# Reading a minibinder interface on a DUF6194 protein

The target is a DUF6194 domain-containing protein from Brevibacterium, possibly a single domain of it: MHEIIDRFHTLDGLLHIAPEAGGPYPELTWGDHFFYFAPDGEVLANTQPFATIITKDYPDDTASELSAPDRWRLNLHIGRARFSALFGEPGPDVDANADTPGQQSVTDAIHPHPLYRRQGWVAVVNPGSRTEKQVDELLIAAHDDARHRWERAQS

The starting binder is a 90-residue minibinder: MSEEEKKRVNEEKLKEVVEELEKEKLSASEVARIRAEALELAGYLRKFVEPETYLAVKVVGDHLALYSRGHPEMIEAFRDAIKKLLKELE

Predicted complex (target, then binder):
Amino acid sequence: MHEIIDRFHTLDGLLHIAPEAGGPYPELTWGDHFFYFAPDGEVLANTQPFATIITKDYPDDTASELSAPDRWRLNLHIGRARFSALFGEPGPDVDANADTPGQQSVTDAIHPHPLYRRQGWVAVVNPGSRTEKQVDELLIAAHDDARHRWERAQS
Amino acid sequence: MSEEEKKRVNEEKLKEVVEELEKEKLSASEVARIRAEALELAGYLRKFVEPETYLAVKVVGDHLALYSRGHPEMIEAFRDAIKKLLKELE
């Protein structure tokens, strides 16, 4: 996890929110990470994070089996075009056929996000050496897309 | 409307959001609507509060939308973050 977080901190305009005990955030969020593109230090109400790390299952999101020890999931908003390049045609059939039973829980593998694949999100449970280069490329892509969204909001 | 009057109107609307979030049972669509309204109002009011206070509302609201929809503890935490923002406006 630390290596991925360090990589995020090399990106311009990054705002990193890491809820923890003793801070202003509820216990359910502790251990999770939010990465925003916010070059002026401000996060607008309609701005979403371009990446997150979550460390536990949530009611609608249990396919990654994050309740098991030492499991975490990197989520990246890479957009529909890049998603399609990785997993084929955008649309219901591609999203439905990208998942096989147990695929969402496989560590160090890039797969469609369990809930937000149609919005161009991908997920990686415990990224490691097999996905290191590809994850780095997608992390950069997600940041670049967030920067472009921010630039469009400026005009 | 003056900036002071607009601040007061948005503050009152945000108080109404707190009341909606105190309801016993909220559907996922109701939570999504209330969250979006709350973030818009908090966004306008952010310049009148400590930056950390606004960020707590924003981050808890994003977590609620992305991962914890319908989780009673997260709805309560979101409401409490908004209440703290409102208290700083007093």
């Amino acid at each position: 996890m630390h290596e991925i977080i360090d990589r995020f901190h090399t990106l311009d305009g990054l705002l990193h929110i890491a809820p923890e005990a003793g801070g202003p955030y509820p216990e359910l969020t502790w251990g999770d990470h939010f990465f925003y593109f916010a070059p002026d230090g401000e996060v607008l109400a309609n701005t979403q994070p371009f990446a997150t790390i979550i460390t536990k299952d949530y009611p609608d999101d249990t396919a990654s089996e994050l309740s098991a020890p030492d499991r975490w999931r990197l989520n990246l908003h890479i957009g529909r075009a890049r998603f399609s390049a990785l997993f084929g045609e955008p649309g219901p059939d591609v999203d439905a056929n990208a998942d096989t039973p147990g695929q969402q829980s496989v560590t160090d593998a890039i797969h469609p996000h369990p809930l937000y694949r149609r919005q161009g999100w991908v997920a990686v449970v415990n990224p490691g050496s097999r996905t290191e280069k590809q994850v780095d490329e997608l992390l950069i892509a997600a940041h670049d897309d967030a920067r472009h969204r921010w630039e469009r909001a400026q005009s | 409307m003056s900036e002071e009057e607009k601040k007061r109107v948005n503050e009152e609307k945000l108080k109404e959001v707190v009341e909606e979030l105190e309801k016993e049972k909220l559907s996922a669509s109701e939570v999504a609507r209330i969250r979006a309204e709350a973030l818009e109002l908090a966004g306008y009011l952010r310049k009148f509060v400590e930056p950390e206070t606004y960020l707590a509302v924003k981050v808890v609201g994003d977590h609620l939308a992305l991962y914890s929809r319908g989780h009673p503890e997260m709805i309560e935490a979101f409401r409490d973050a908004i209440k703290k923002l409102l208290k700083e406006l007093e």

The site is made mostly of target loops, including those around Pro24, Ala45, Pro59 and Tyr116, along with strand residues such as Ile17, Phe34 and Tyr36. The binder faces it chiefly with helix 3, the following loop and helix 4.

Every structure and outcome here is computed, and none is measured. Each design is compared with its parent, the best design up to that point.

## Helix 3 and its neighbor, helix 2

What does p.Glu52Asp do to the starting binder?

The predicted effect is neutral, and the parent stays. In helix 3, Glu52 rests against target Pro24, which the shorter aspartate only grazes. Binder Arg69 also loses its salt bridge to target Asp60. Neither contact appears essential here.

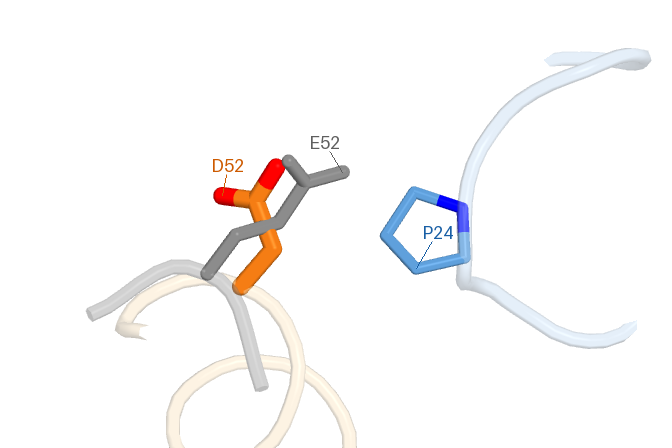
The p.Glu52Asp substitution beside target Pro24, with the old side chain gray, the new one orange and target residues blue. Dashes in these pictures mark polar contacts in a single prediction; the discussion ignores those that don't recur across predictions.

How does p.His63Arg, further along helix 3, compare?

The modelled interaction gets weaker. His63 lies against target Thr29, Phe34 and Tyr58 and hydrogen-bonds to Asp32 and Tyr58. Of these, arginine keeps only the Tyr58 packing, adding a salt bridge to target Asp61 and a backbone hydrogen bond to Tyr116. The binder shifts, and its Val59, Leu66 and Tyr67 lose contacts. In this parent, the new bonds seem not to repay the rearrangement.

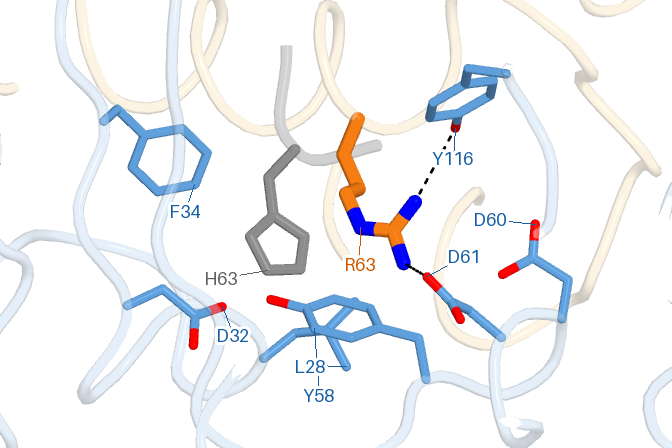
Position 63 in p.His63Arg, with target Asp32, Phe34, Tyr58, Asp61 and Tyr116.

What follows from p.Lys58Leu?

The predicted effect is negative. From helix 3, Lys58 lies along target Val43 and Ala45 and hydrogen-bonds to the backbone of Ala45 and Thr47. Leucine retains only the Val43 contact. Its side chain cannot donate hydrogen bonds to the target loop, a likely reason for the decline.

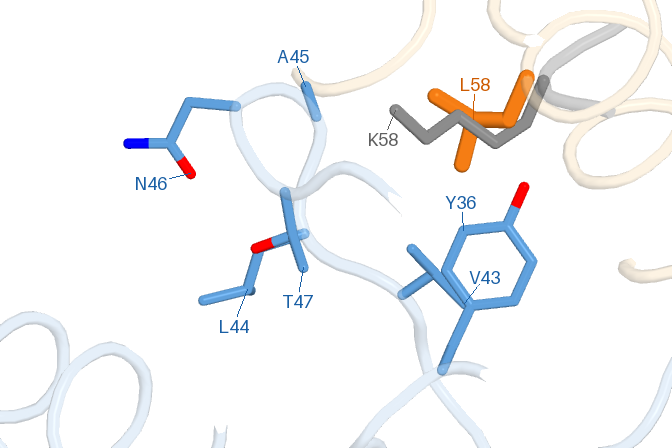
The p.Lys58Leu substitution beside the target loop from Val43 to Thr47.

And p.Leu39Ala + p.Lys58Gln?

This pair also weakens the modelled interaction. Position 39 in helix 2 only brushes the target near Ala45, as either residue. Gln58 makes glancing contact with target Tyr36, Val43, Ala45 and Asn46, without lysine's hydrogen bonds. Polarity alone may not replace lysine's reach and charge, though the pairing prevents a firm attribution.

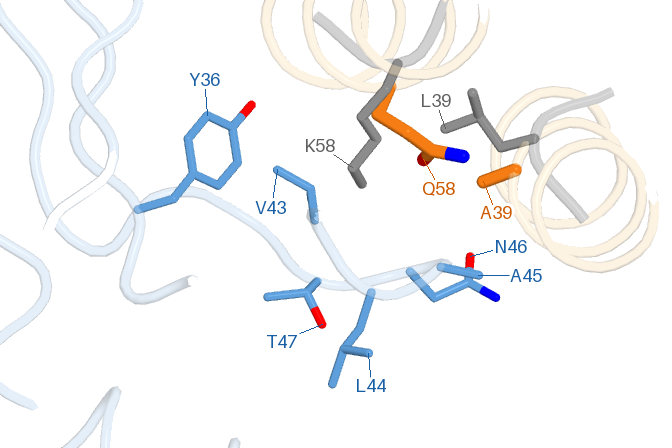
The p.Leu39Ala + p.Lys58Gln design, with target Tyr36 and Val43 through Thr47.

## Helix 4 and the flanks of the interface

What happens with p.Ala77Ile?

The modelled interaction gets weaker. Ala77 in helix 4 sits on target Pro26, and isoleucine reaches Leu28 as well. Meanwhile, binder Met74 comes away from target Pro26 and Thr29. The bulkier, branched side chain may gain its contact at a neighbor's expense.

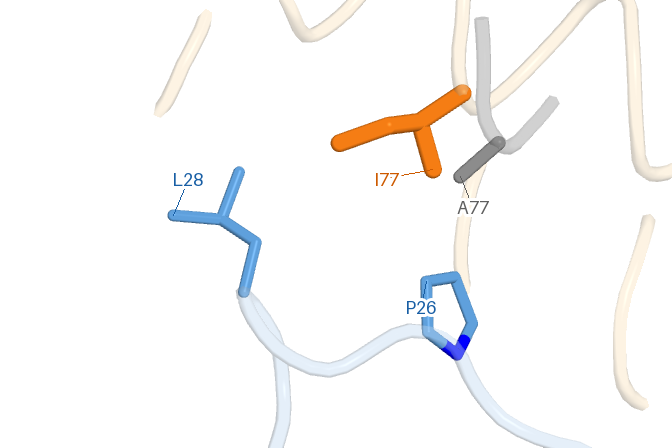
The p.Ala77Ile substitution near target Pro26 and Leu28.

How does p.Leu66Asp fare?

Its predicted effect is negative. At the end of helix 3, Leu66 nestles against target Pro49 and Tyr116. Aspartate keeps the packing and backbone hydrogen bond with Tyr116 but leaves Pro49. Binder His63 and Tyr67 lose hydrogen bonds to target Asp32 and Thr52, respectively. A charged group probably suits these ring surfaces less well than leucine does.

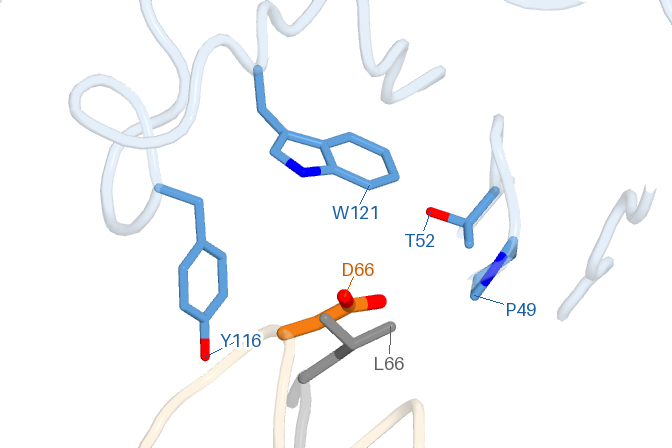
The p.Leu66Asp substitution, with target Pro49, Thr52, Tyr116 and Trp121.

What is the result of p.Glu52Ile + p.Met74Leu?

The modelled interaction is weaker than the parent's. Ile52 adds target Tyr25 to the Pro24 contact. In helix 4, Met74 spans target Pro26, Leu28 and Thr29, whereas leucine touches Leu28 and Tyr58. Binder Ala77 also slips off Pro26. Flexible methionine may fit this surface better, but neither substitution is tested alone.

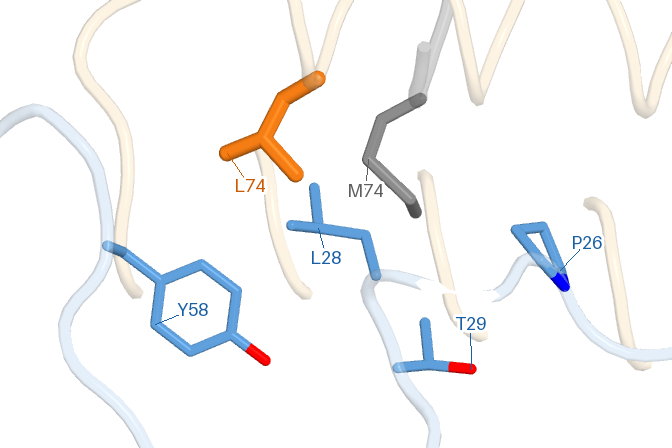
The p.Met74Leu substitution among target Pro26, Leu28, Thr29 and Tyr58.

Where does p.Leu39Ile + p.Leu66Lys lead?

It leads to a negative predicted effect. Ile39 settles onto target Ala45, which leucine only skimmed. Lys66 preserves leucine's contacts and extends to target Trp121. Elsewhere, the binder's loop loses the packing of Tyr67 on target Thr52, of His71 on Leu28, and Arg69's salt bridge to Asp60. Those losses, or a charge among nonpolar rings, could outweigh the gains.

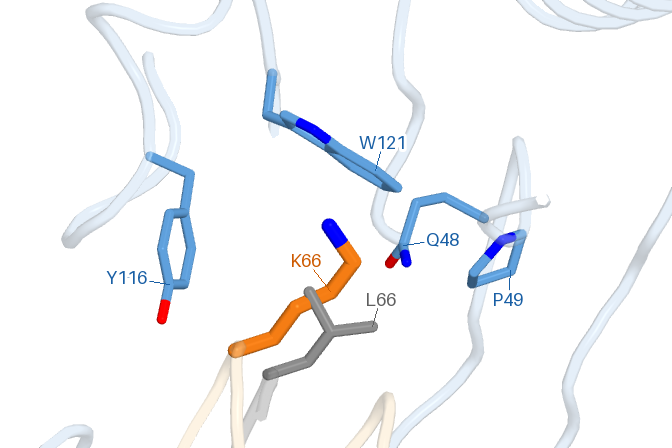
The p.Leu66Lys substitution, with target Gln48, Pro49, Tyr116 and Trp121.

What about p.Arg46Leu + p.Glu52Met?

Together they make the modelled interaction weaker. Arg46 in helix 2 forms a salt bridge with target Glu42, which uncharged leucine hardly touches. Met52 covers target Tyr25 as well as Pro24, while binder Tyr67, His71 and Met74 lose some packing. The missing salt bridge is a plausible cause, although its share cannot be separated out.

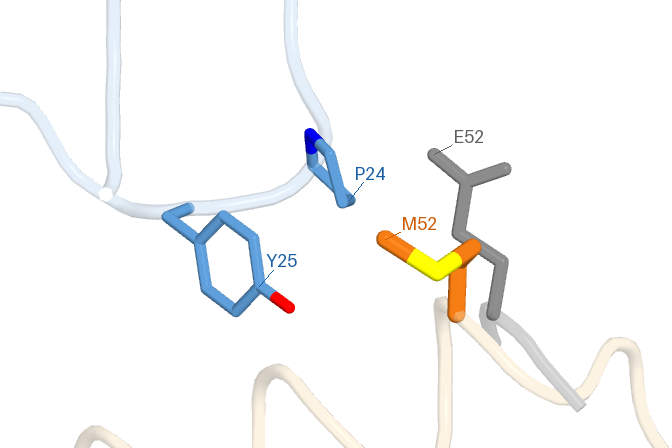
The p.Glu52Met substitution beside target Pro24 and Tyr25.

## The first turns of helix 3

What does p.Leu55Lys do?

The modelled interaction is essentially unchanged, so the starting binder remains the parent. Leu55 only skims target Leu15, Tyr25 and Val43, and lysine is similarly loose near Ile17 and Tyr25. Binder Ala56 picks up target Pro24 without evident benefit. Neither side chain at 55 seems to engage firmly.

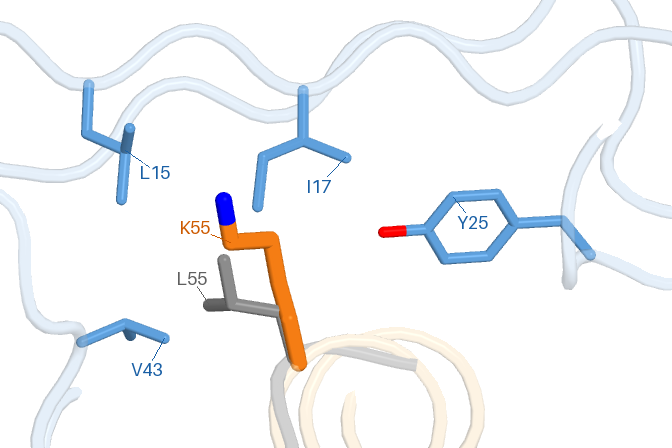
The p.Leu55Lys substitution, with target Leu15, Ile17, Tyr25 and Val43.

How does p.Thr53Ile + p.Leu55His compare?

The modelled interaction gets stronger, and this design becomes the parent. Thr53 has no stable partner, but isoleucine rests on target Pro24. His55 turns leucine's loose approach into packing against target Ile17 and Tyr25. Binder Ala56 and Tyr67 gain target Pro24 and His113, respectively, while Lys58, His71 and Met74 shed some packing. A nonpolar branch against proline and a flat ring against tyrosine are both plausible fits, and either or both may be responsible.

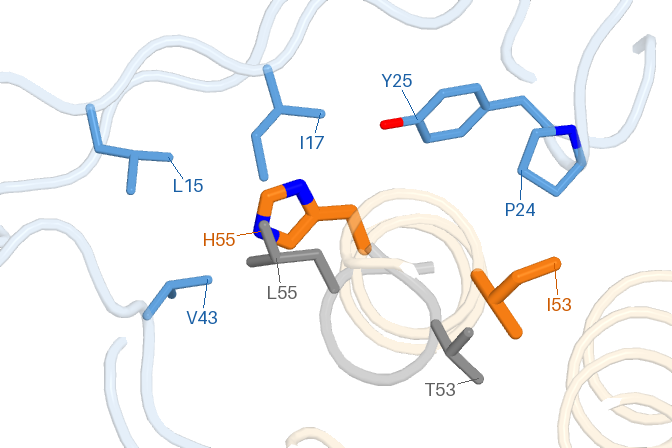
The p.Thr53Ile + p.Leu55His design, with target Leu15, Ile17, Pro24, Tyr25 and Val43.

What does p.Glu52Asp do in this parent?

The predicted effect is again neutral, and Glu52 stays. Aspartate now keeps the contact with target Pro24, and both touches and hydrogen-bonds to Tyr25. Even an added hydrogen bond need not bring a net gain, perhaps because water can satisfy the same groups.

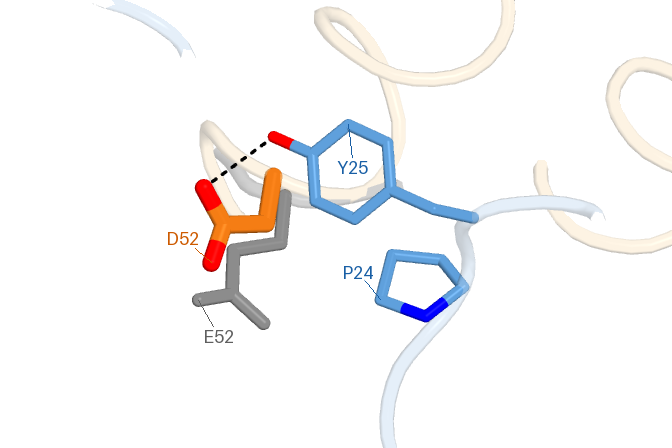
The p.Glu52Asp substitution next to target Pro24 and Tyr25.

## The binder's loop and the end of helix 3

What comes of p.His71Pro?

The predicted effect is positive, and Pro71 joins Ile53 and His55 in the parent. In the loop before helix 4, His71 touches target Pro59 and Asp60, while proline touches only Pro59. Binder Glu73 now also meets Pro59, and Lys58 and Leu66 regain packing on target Ala45 and Tyr116, respectively. Binder His63 loses its hydrogen bond to target Asp32. Proline restricts the backbone and may hold the loop in a shape that seats its neighbors well.

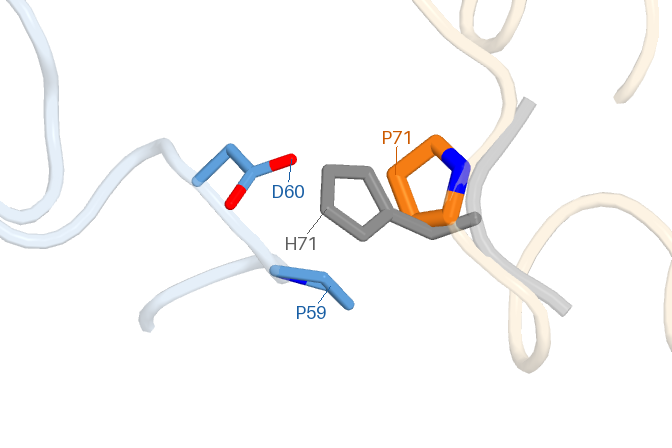
The p.His71Pro substitution beside target Pro59 and Asp60.

And p.Pro71Lys at the same position?

The modelled interaction gets much weaker, so proline stays. Lysine touches target Asp60 as well as Pro59, but forms no salt bridge. Binder Glu73 leaves target Pro59 and Lys58 leaves Tyr36, though Tyr67 gains a backbone hydrogen bond to Tyr116. The contacts alone do not explain so large a drop, and lost loop rigidity may contribute.

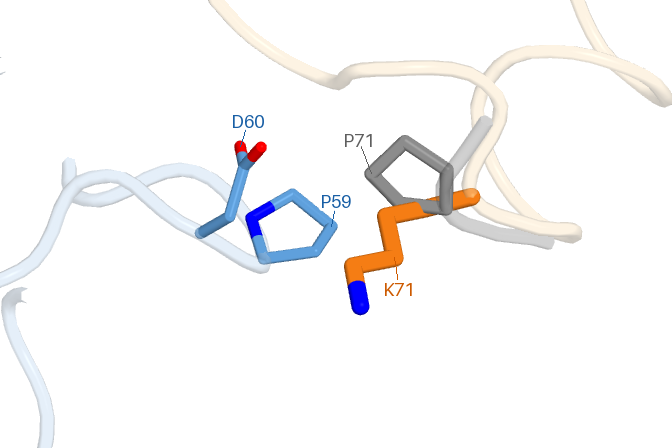
The p.Pro71Lys substitution beside target Pro59 and Asp60.

How does p.His63Arg behave in the current parent?

Here the modelled interaction gets stronger, and Arg63 is kept. Arginine preserves histidine's packing on target Phe34 and Tyr58 and adds a salt bridge to Asp61, despite the like charge of target Arg73 nearby. Binder Tyr67 and Met74 gain contact with target Pro59, and Tyr67 hydrogen-bonds to its backbone, while binder Ala65 loses its backbone bond to Tyr116.

In the starting binder, this substitution costs hydrogen bonds and the Phe34 contact. In this parent, His63 has already lost those bonds and Phe34 stays covered, which may explain the reversal.

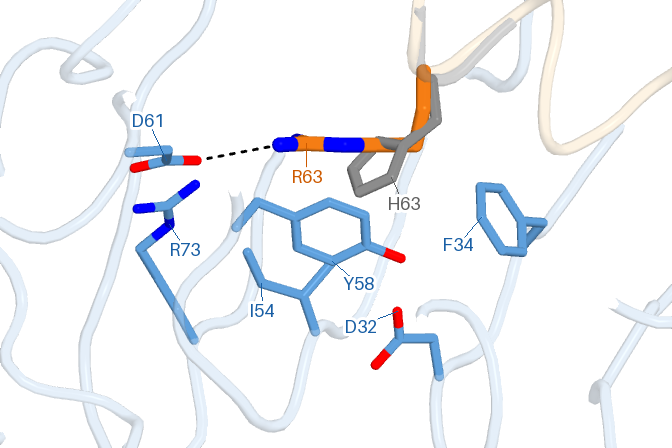
The p.His63Arg substitution among target Asp32, Phe34, Ile54, Tyr58, Asp61 and Arg73.

## The whole interface

The best design carries p.Thr53Ile + p.Leu55His + p.His63Arg + p.His71Pro. Its modelled interaction is much stronger than the starting binder's, and its interface is predicted with confidence.

Its sequence is: MSEEEKKRVNEEKLKEVVEELEKEKLSASEVARIRAEALELAGYLRKFVEPEIYHAVKVVGDRLALYSRGPPEMIEAFRDAIKKLLKELE

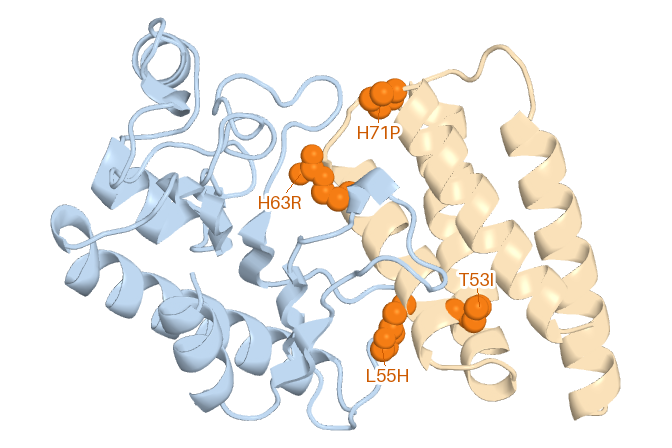
The final complex, with the target pale blue, the binder pale orange and the side chains that differ from the start as orange spheres.

Along helix 3, the predictions favor close packing on target Ile17, Pro24 and Tyr25, supplied by binder Ile53 and His55 as a pair, alongside the unchanged Ala56 and Val59. They favor lysine at 58, able to reach the backbone of target Leu44, Ala45 and Thr47, and nonpolar leucine at 66 against target Tyr116. Position 52 accepts either acidic residue.

Near target Pro59, they favor a rigid proline at binder position 71. With Ile53, His55 and Pro71 in place, they favor arginine at 63, which combines aromatic packing with a salt bridge to target Asp61. Keeping binder Arg46 opposite target Glu42 and Met74 against Leu28 looks prudent, though that evidence comes from paired substitutions.

The predictions argue against replacing binder Lys58 with a shorter, uncharged residue, placing a charge at 66, enlarging Ala77 to isoleucine and, above all, exchanging Pro71 for lysine.